Reading the interface between an antibody Fv and an XRE-family regulator

The target, from a Pseudomonadota transcriptional regulator with an XRE-family HTH domain: MDLRTGFGLALRQVRTQKELTQEDFSNVSSRTYLSTLERGLKSPTIDKVDALADVLDVHPLTLLALAYSRTQGIKLTQLLANVLIEAEPFDG

The starting antibody Fv: VH: QVQLVQSGAEVKKPGASVKVSCKASGYTFTANLTHWVRQAPGQGLEWMGRIMKGEAVLKYAPRLQDRVTMTRDTSTSTVYMELSSLRSEDTAVYYCARNKPLDEMYWGQGTTVTVSS VL: DVVMTQSPLSLPVTLGQPASISCKSSQSVLESDGEERLNWFQQRPGQSPRRLIYEGSNRASGVPDRFSGSGSGTDFTLKISRVEAEDVGVYYCMQSLHVPHTFGQGTRLEIK

Predicted structure:
């Protein structure tokens, strides 16, 4: 599974579990573009990920972590633990 | 265990306003949609609107949009619904309902609002 | 507004017998992602509503398996395979695709 597909599935999962429709994103994305993202056909910019996460009321890292967890077949908790270990030397 | 606790019953005169609160109990807060639904005596359910953090998902029923305001206070895990220019037909039980992740929905106990002259 | 029409509005049932409630929408409630934005709620006497079914056919957590939802597009059905005394109350369908979200009129289930 590539990262575009993983992101699209993560986006759809969070959206549907919060019981939002694709039209609920109309202020930050067209319904067509959102559908394209969910199908894994395009990559969003960092700013777009942030805007989508705001509509979903989650941290943008939540979307990205779910996307990488799906893409790499790693449990979310293990992925975040690895990220924390890697990030520690850079943490101010 | 999560519970939604609503403010107490209110008696109002026509033309007044009412503000109903809905607070998550048990120190658990979810950042999910909160819906407001009302039920006039002996009648069915009417959806009034919904709120979450983002303004894109704040929606009011069109027939109420000029009189209803929904706000939230994340520091107290509380959502508010204010209905202005009250009429006798606004007499109802007002419910908040909040989605839980993964399929379940929590409902408040209901707040009776009575509008009488 | 999308009109949700339930039938019957009154449903007397003998204990242990099946019950079936129809809900028809004036517009499709199928989202472009393939999910039906259709819910069923139960309101027992004197209580707040409780969700039974979401997305047309999925039972909510803690709902007994005697409840089932089916249908698509504009036509939906809630079935209770064996009615129990605790099932007395009013049942509502609701669509959540279109704004405003709208409920059916309710079906009052009673034990005869």
């Amino acid at each position: 599974m590539d990262l575009r597909t993983g992101f699209g599935l993560a986006l759809r999962q969070v959206r549907t579990q919060k019981e939002l429709t694709q039209e609920d994103f109309s202020n930050v994305s067209s319904r067509t573009y959102l559908s394209t993202l969910e199908r894994g056909l395009k990559s969003p910019t960092i700013d777009k990920v942030d805007a989508l996460a705001d509509v979903l009321d989650v941290h943008p890292l939540t979307l990205l972590a779910l996307a990488y967890s799906r893409t790499q077949g790693i449990k979310l908790t293990q992925l975040l633990a690895n990220v924390l270990i890697e990030a520690e030397p850079f943490d101010g | 265990q999560v519970q939604l606790v609503q403010s107490g019953a209110e008696v109002k005169k026509p033309g007044a306003s009412v503000k109903v609160s809905c607070k998550a109990s048990g120190y658990t807060f979810t950042a999910n949609l909160t819906h407001w639904v009302r039920q006039a005596p002996g009648q069915g359910l009417e959806w009034m609107g919904r709120i979450m953090k983002g303004e894109a998902v704040l929606k009011y029923a069109p027939r109420l949009q000029d009189r209803v305001t929904m706000t939230r206070d994340t520091s107290t895990s509380t959502v508010y619904m204010e209905l202005s220019s009250l009429r006798s037909e606004d007499t109802a039980v007002y419910y908040c309902a909040r989605n839980k992740p993964l399929d379940e929905m929590y409902w408040g106990q209901g707040t009776t609002v009575t509008v009488s002259s | 507004d999308v009109v949700m029409t339930q039938s019957p509005l009154s449903l007397p049932v003998t204990l242990g017998q099946p019950a079936s409630i129809s809900c028809k929408s004036s517009q499709s409630v199928l989202e472009s992602d393939g999910e039906e934005r259709l819910n069923w709620f139960q309101q027992r006497p004197g209580q707040s509503p409780r969700r039974l079914i979401y997305e047309g056919s999925n039972r909510a957590s803690g709902v007994p398996d005697r409840f089932s939802g089916s249908g698509s597009g504009t036509d939906f059905t809630l079935k209770i395979s064996r009615v129990e005394a605790e099932d007395v109350g009013v049942y509502y369908c609701m669509q959540s695709l279109h704004v405003p979200h709208t409920f059916g009129q309710g079906t009052r289930l009673e034990i005869k």

Numbering is sequential along each chain. Binder residues are marked VH or VL, and all others belong to the target. The site centres on a loop, Glu19 to Thr21, flanked by helices carrying Arg15 to Lys18 on one side and Gln22 and Asp24 on the other. VH also reaches the region around Asp57.

All structures and outcomes here are computed, not measured. Each mutant is built on and compared with the best design so far, called the template.

What does VH p.Asn99Leu do in CDR-H3? Predicted binding stays about the same. The asparagine rests against Glu19, and leucine also reaches Lys18, to no evident benefit. The starting design remains the template.

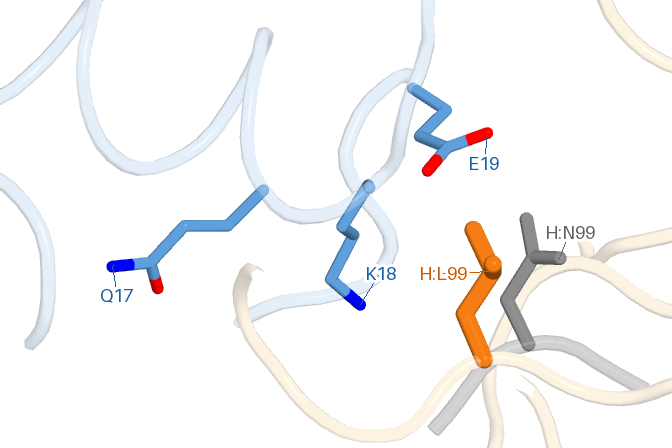
VH p.Asn99Leu, with the old side chain gray, the new one orange and target Gln17, Lys18 and Glu19 blue. These views use one predicted model apiece and draw its polar contacts as dashes; the text follows the consensus of the predictions, so the two can differ.

What about VH p.Leu33Lys with VH p.Arg50Gly? This mutant is predicted to bind far more weakly. In the template, VH Leu33 makes a hydrophobic contact with Leu20, and VH Arg50 forms a salt bridge with Asp24. The mutant cannot be placed reliably, and either mutation could be responsible.

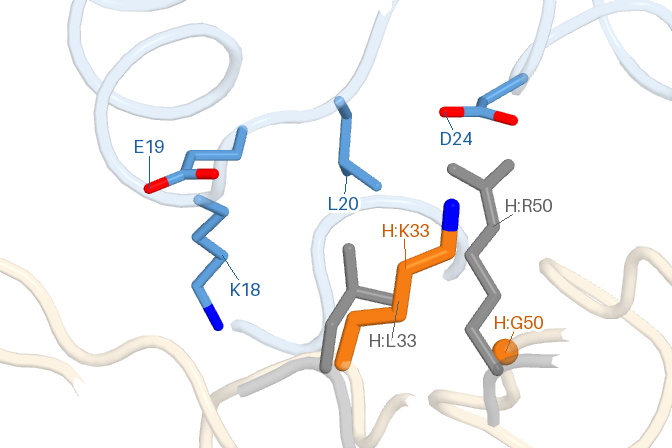
VH p.Leu33Lys and p.Arg50Gly with target Lys18, Glu19, Leu20 and Asp24.

How does VH p.Arg50Ala fare alone? It is expected to hurt greatly. The binding geometry is again uncertain, but alanine has neither the reach nor the charge to pair with Asp24, which suggests that this salt bridge is an anchor.

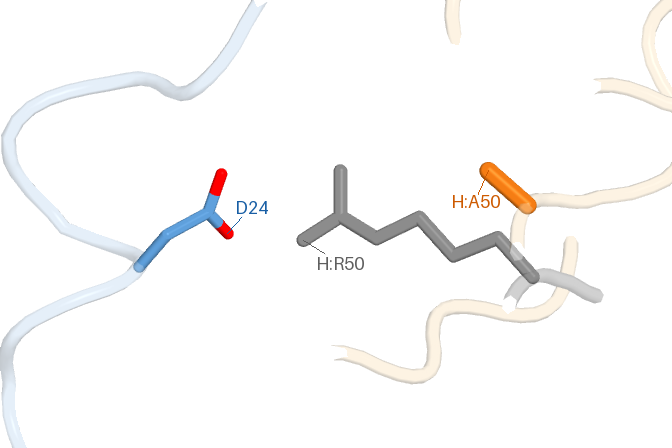
VH p.Arg50Ala with target Asp24.

What happens with VH p.Asn32Glu and VL p.Glu31Leu? Predicted binding weakens. VH Asn32 only grazes Lys18, whereas VL Glu31 pairs with Arg15, lies against Thr21 and hydrogen-bonds to the Gln22 backbone. Leucine cannot make those polar bonds, a plausible cause, though there is no dependable structure and neither mutation is tested alone.

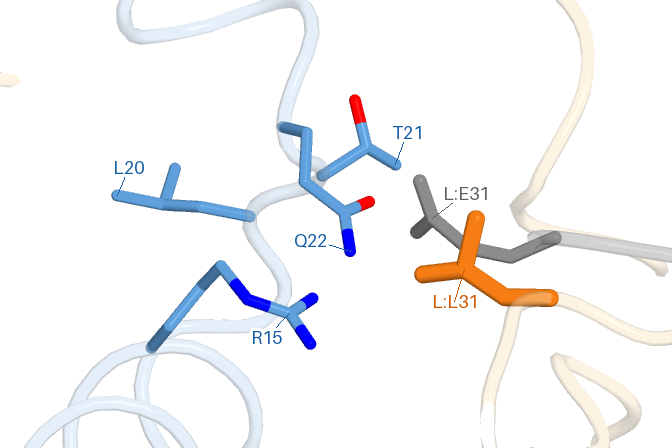
VL p.Glu31Leu with target Arg15, Leu20, Thr21 and Gln22.

And VH p.Asp103Phe? This mutant is predicted to bind far more tightly and becomes the template. The aspartate has no lasting contact, while the ring lies against Thr16, Gln17 and Glu19. It probably buries more surface while removing a negative charge near Glu19. The gain comes even though VL Asp33 now sits near the similarly charged Glu38.

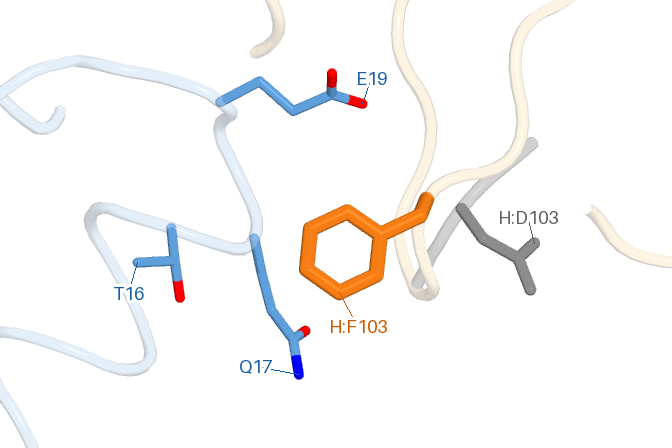
VH p.Asp103Phe with target Thr16, Gln17 and Glu19.

What do two tyrosines, VH p.Phe103Tyr and VL p.Glu31Tyr, bring? Together they are expected to hurt badly. One adds a hydroxyl to the ring beside Thr16, Gln17 and Glu19, and the other removes an acid that pairs with Arg15. No trustworthy pose emerges to show which matters more.

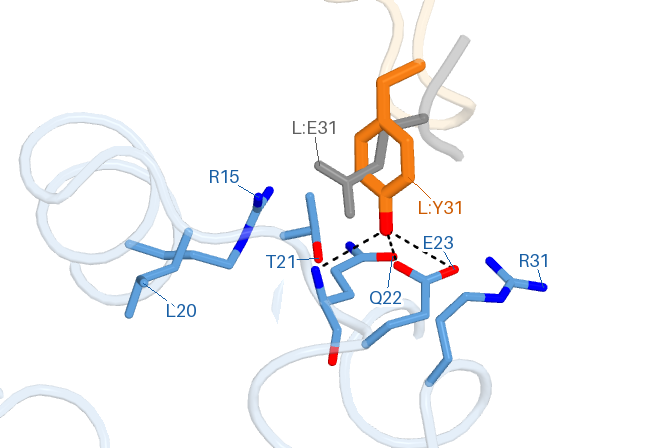
VL p.Glu31Tyr with target residues including Arg15, Thr21 and Gln22.

How about VL p.Arg37Tyr with VL p.Leu97Asp? The prediction is much weaker binding. Tyrosine replaces a positive charge beside Arg15 with a hydrogen bond to it, but aspartate keeps little of the leucine's contact with Thr21. VL Glu31 also loses its hold on Arg15, Thr21 and the Gln22 backbone, and new bonds to Arg12 apparently do not compensate.

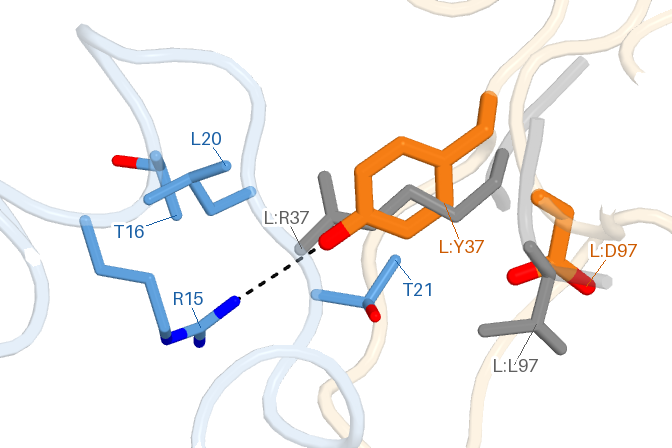
VL p.Arg37Tyr and p.Leu97Asp with target Arg15, Thr16, Leu20 and Thr21.

What follows from VH p.Asn32Phe and VH p.Asn99Thr? The pair is expected to help, and both join the template. Phenylalanine settles against Lys18, which the asparagine only brushes, perhaps using the lysine's long hydrocarbon stem. Threonine keeps the Glu19 contact, and VH Leu102 gains a backbone hydrogen bond with Gln17. The credit cannot be divided.

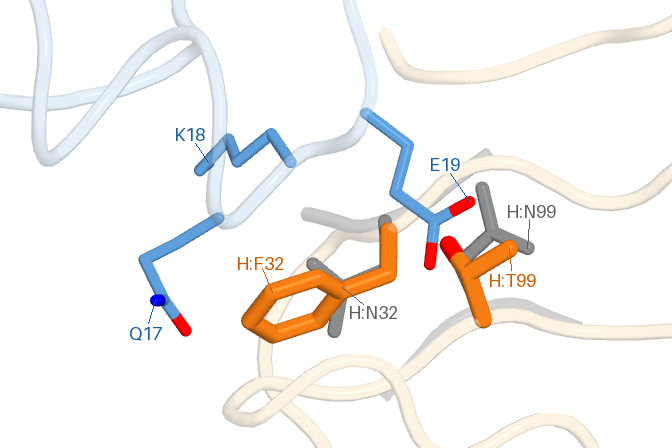
VH p.Asn32Phe and p.Asn99Thr with target Gln17, Lys18 and Glu19.

Where do VH p.Thr99Gly and VL p.Leu97Tyr lead? They give weaker predicted binding. Tyrosine still meets Thr21, but glycine nearly lets go of Glu19. The VH Leu102 bond to Gln17 and a salt bridge from VH Lys53 to Asp57 also disappear. A looser CDR-H3 may contribute.

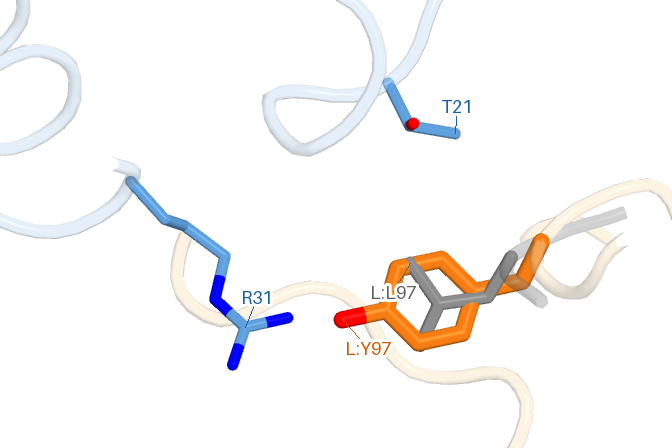
VL p.Leu97Tyr with target Thr21 and Arg31.

What does VL p.Leu97Val, in CDR-L3, do by itself? It is expected to make little difference, so the template keeps leucine. The shorter valine loses steady contact with Thr21, while VL Asp33 and VL Glu35 engage Arg12. Either the Thr21 contact is dispensable or these gains offset its loss.

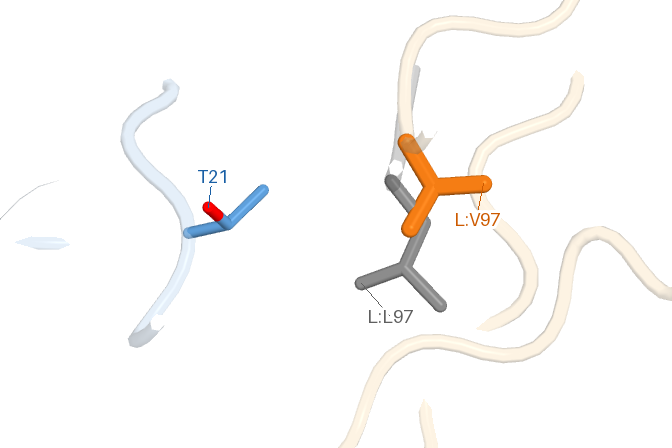
VL p.Leu97Val with target Thr21.

What of VH p.Gly54Asn, in CDR-H2, with VL p.Ala60Leu? Predicted binding is essentially unchanged, and neither is kept. Unlike glycine, asparagine hydrogen-bonds to Asp54 and touches Val55, while VL position 60 makes no steady contact either way. The added contacts do not explain the flat result.

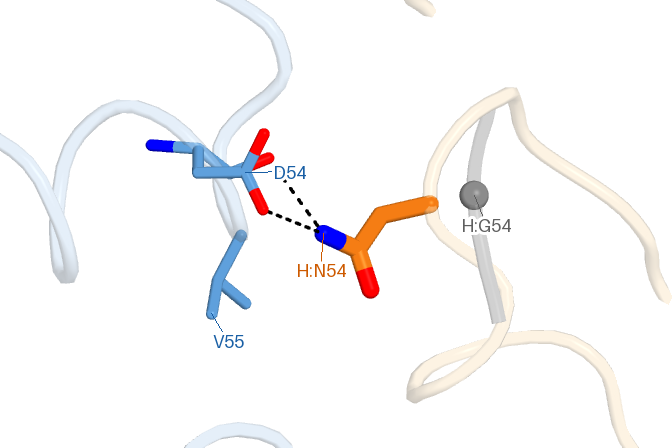
VH p.Gly54Asn with target Asp54 and Val55.

How do two serines, VH p.Ala31Ser and VH p.Gly54Ser, fare? The mutant is predicted to bind more tightly and becomes the template. VH position 31 keeps its backbone hydrogen bond with Lys18. VH Ser54 nestles against Val55 and hydrogen-bonds to the backbone of Asp54 and Val55, although VH Lys53 loses its salt bridge to Asp57. The new bonds may explain the gain, but neither mutation is isolated.

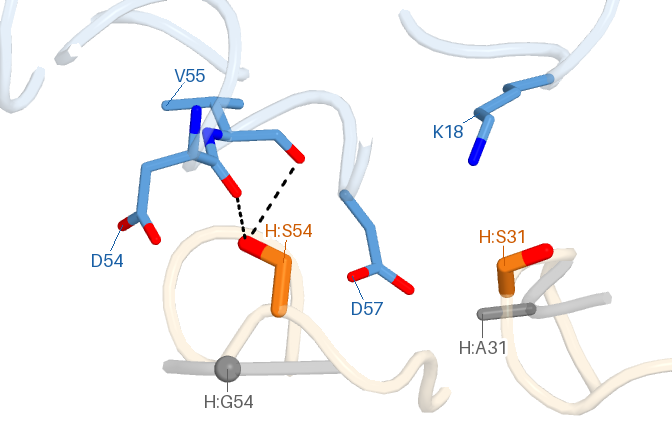
VH p.Ala31Ser and p.Gly54Ser with target Lys18, Asp54, Val55 and Asp57.

What comes of VH p.Ser54Leu with VH p.Leu102Val? They are expected to hurt severely. Leucine has no hydroxyl for the Asp54 and Val55 backbone and finds no steady contact. Valine touches Gln17, but the backbone hydrogen bond there is gone. Regaining the Asp57 salt bridge seems insufficient.

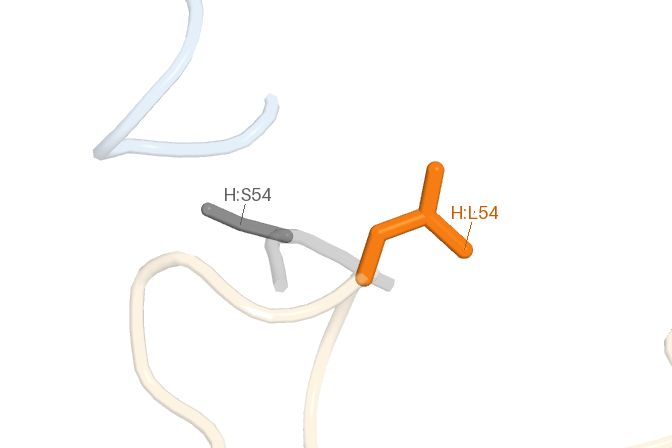
VH p.Ser54Leu, with the old binder laid onto the new pose and no target residue close enough to draw.

And VL p.Glu35Thr? Modelled binding holds level, and the template stays. The glutamate has no persistent partner in this template and threonine only skims Arg12, as befits a position at the rim.

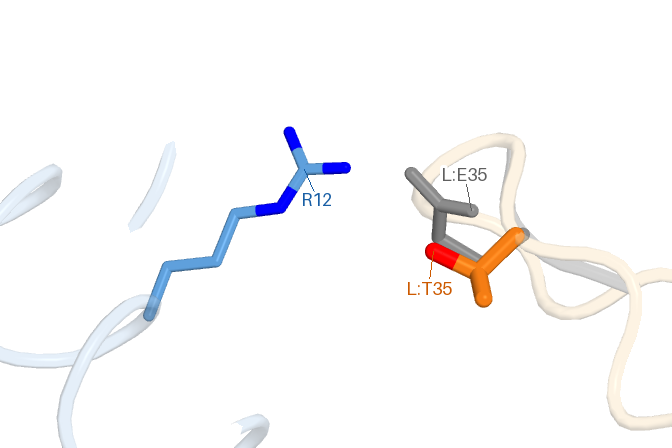
VL p.Glu35Thr with target Arg12.

What is the effect of VH p.Arg50Lys with VH p.Ser54Gly? The mutant is predicted to bind far more weakly. Lysine preserves the Asp24 salt bridge, but glycine gives up Asp54 and Val55. VH Ser31 and VH Phe32 also lose Lys18, and VH Leu102 loses its bond to Gln17. Keeping the charge does not preserve the wider fit in this pair.

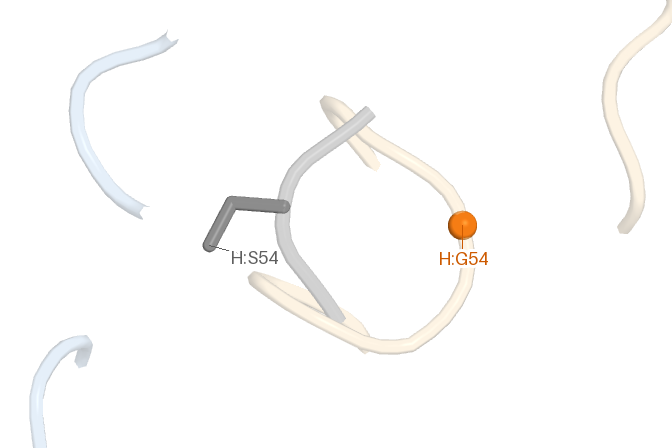
VH p.Ser54Gly, with the old binder overlaid on the new pose and no target residue near enough to show.

How does VH p.Thr30Asn combine with VH p.Ser54Leu? Predicted binding falls sharply. VH position 30 only brushes Asp57 either way. Leucine touches Val55 this time but cannot make the serine's hydrogen bonds, the likelier cause. Contacts from VH Met52 to Lys18 and VH Ala56 to Val55 go too, as does the VH Leu102 bond to Gln17.

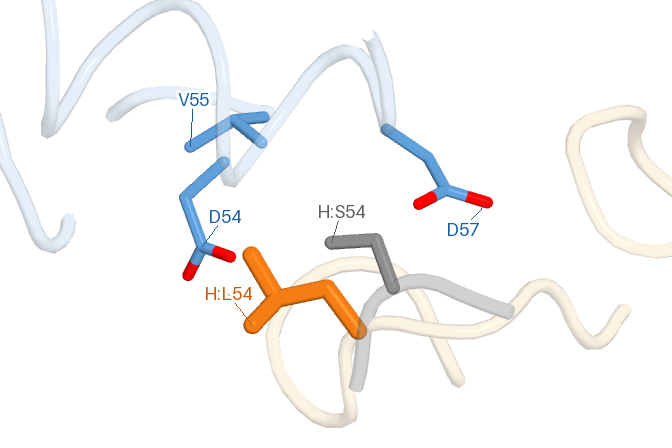
VH p.Ser54Leu with target Asp54, Val55 and Asp57.

What if VH p.Ser54Gly comes with VL p.Arg37Ala? This is expected to hurt. The serine's bonds vanish again, and VL Glu31 lets go of Gln22. Alanine removes a positive charge near Arg15, but any relief appears too small to cover the losses.

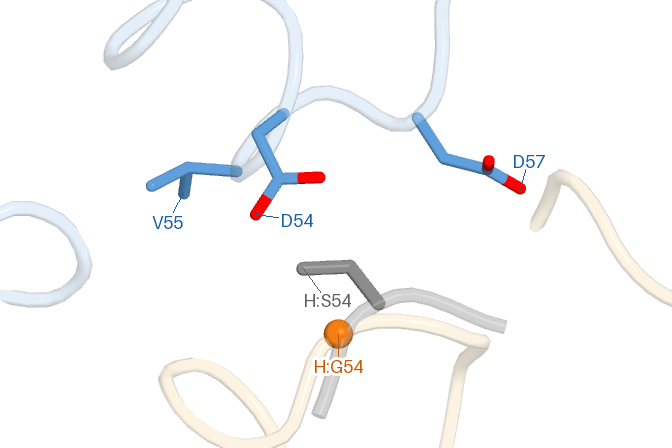
VH p.Ser54Gly with target Asp54, Val55 and Asp57.

What do VH p.Leu33Trp and VL p.Asp33Leu do? The mutant is predicted to bind much more weakly. Tryptophan keeps Leu20 and reaches Lys18, perhaps crowding out VH Ser31, VH Phe32 and VH Met52, which all lose that lysine. The new VL leucine lies against Arg12, Glu38 and Arg39 and ends the charge repulsion with Glu38, but forfeits a salt bridge to Arg15.

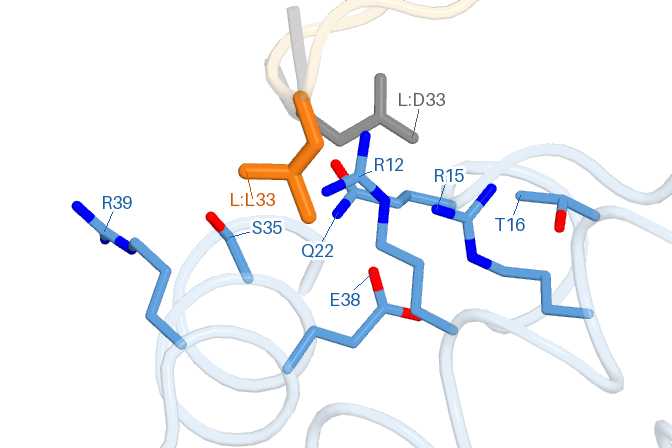
VL p.Asp33Leu with target residues including Arg12, Arg15, Glu38 and Arg39.

The best design of the series: VH: QVQLVQSGAEVKKPGASVKVSCKASGYTFTSFLTHWVRQAPGQGLEWMGRIMKSEAVLKYAPRLQDRVTMTRDTSTSTVYMELSSLRSEDTAVYYCARTKPLFEMYWGQGTTVTVSS VL: DVVMTQSPLSLPVTLGQPASISCKSSQSVLESDGEERLNWFQQRPGQSPRRLIYEGSNRASGVPDRFSGSGSGTDFTLKISRVEAEDVGVYYCMQSLHVPHTFGQGTRLEIK

It carries p.Ala31Ser, p.Asn32Phe, p.Gly54Ser, p.Asn99Thr and p.Asp103Phe, all in VH. It is predicted to bind far more tightly than the start, with a confidently modelled interface.

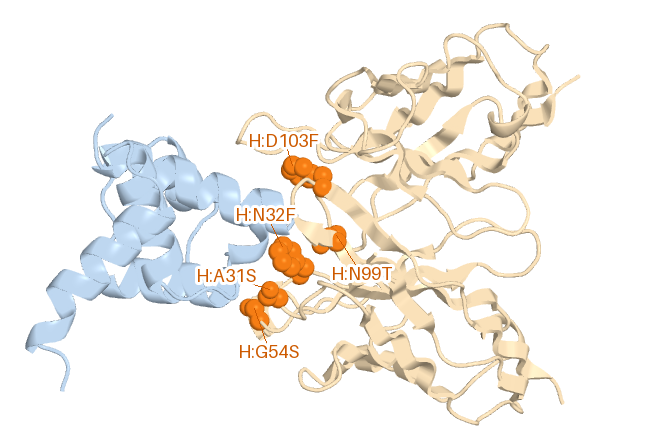
The final complex, with the target pale blue, the binder pale orange and side chains that differ from the start as orange spheres.

For this target, the predictions favor complementary charges around the central loop: VH Arg50 for Asp24, and acids at VL positions 31 and 33 for Arg15. VL Arg51 also pairs with Glu19 but is never varied. They favor hydrophobic cover as well, with VH Phe103 over Thr16 and Glu19, VH Phe32 on Lys18 and VH Leu33 on Leu20, plus a small hydrogen-bonding serine at VH position 54 for the Asp54 and Val55 backbone. The case is firmest for VH Arg50 and VH Phe103, which single mutations isolate; the rest comes from pairs.

The predictions argue against giving up those salt bridges, putting lysine or tryptophan at VH position 33, or replacing VH Ser54 with glycine or leucine. Added contacts alone are not expected to help reliably, least of all when they disturb the existing hold on Arg15 and Lys18.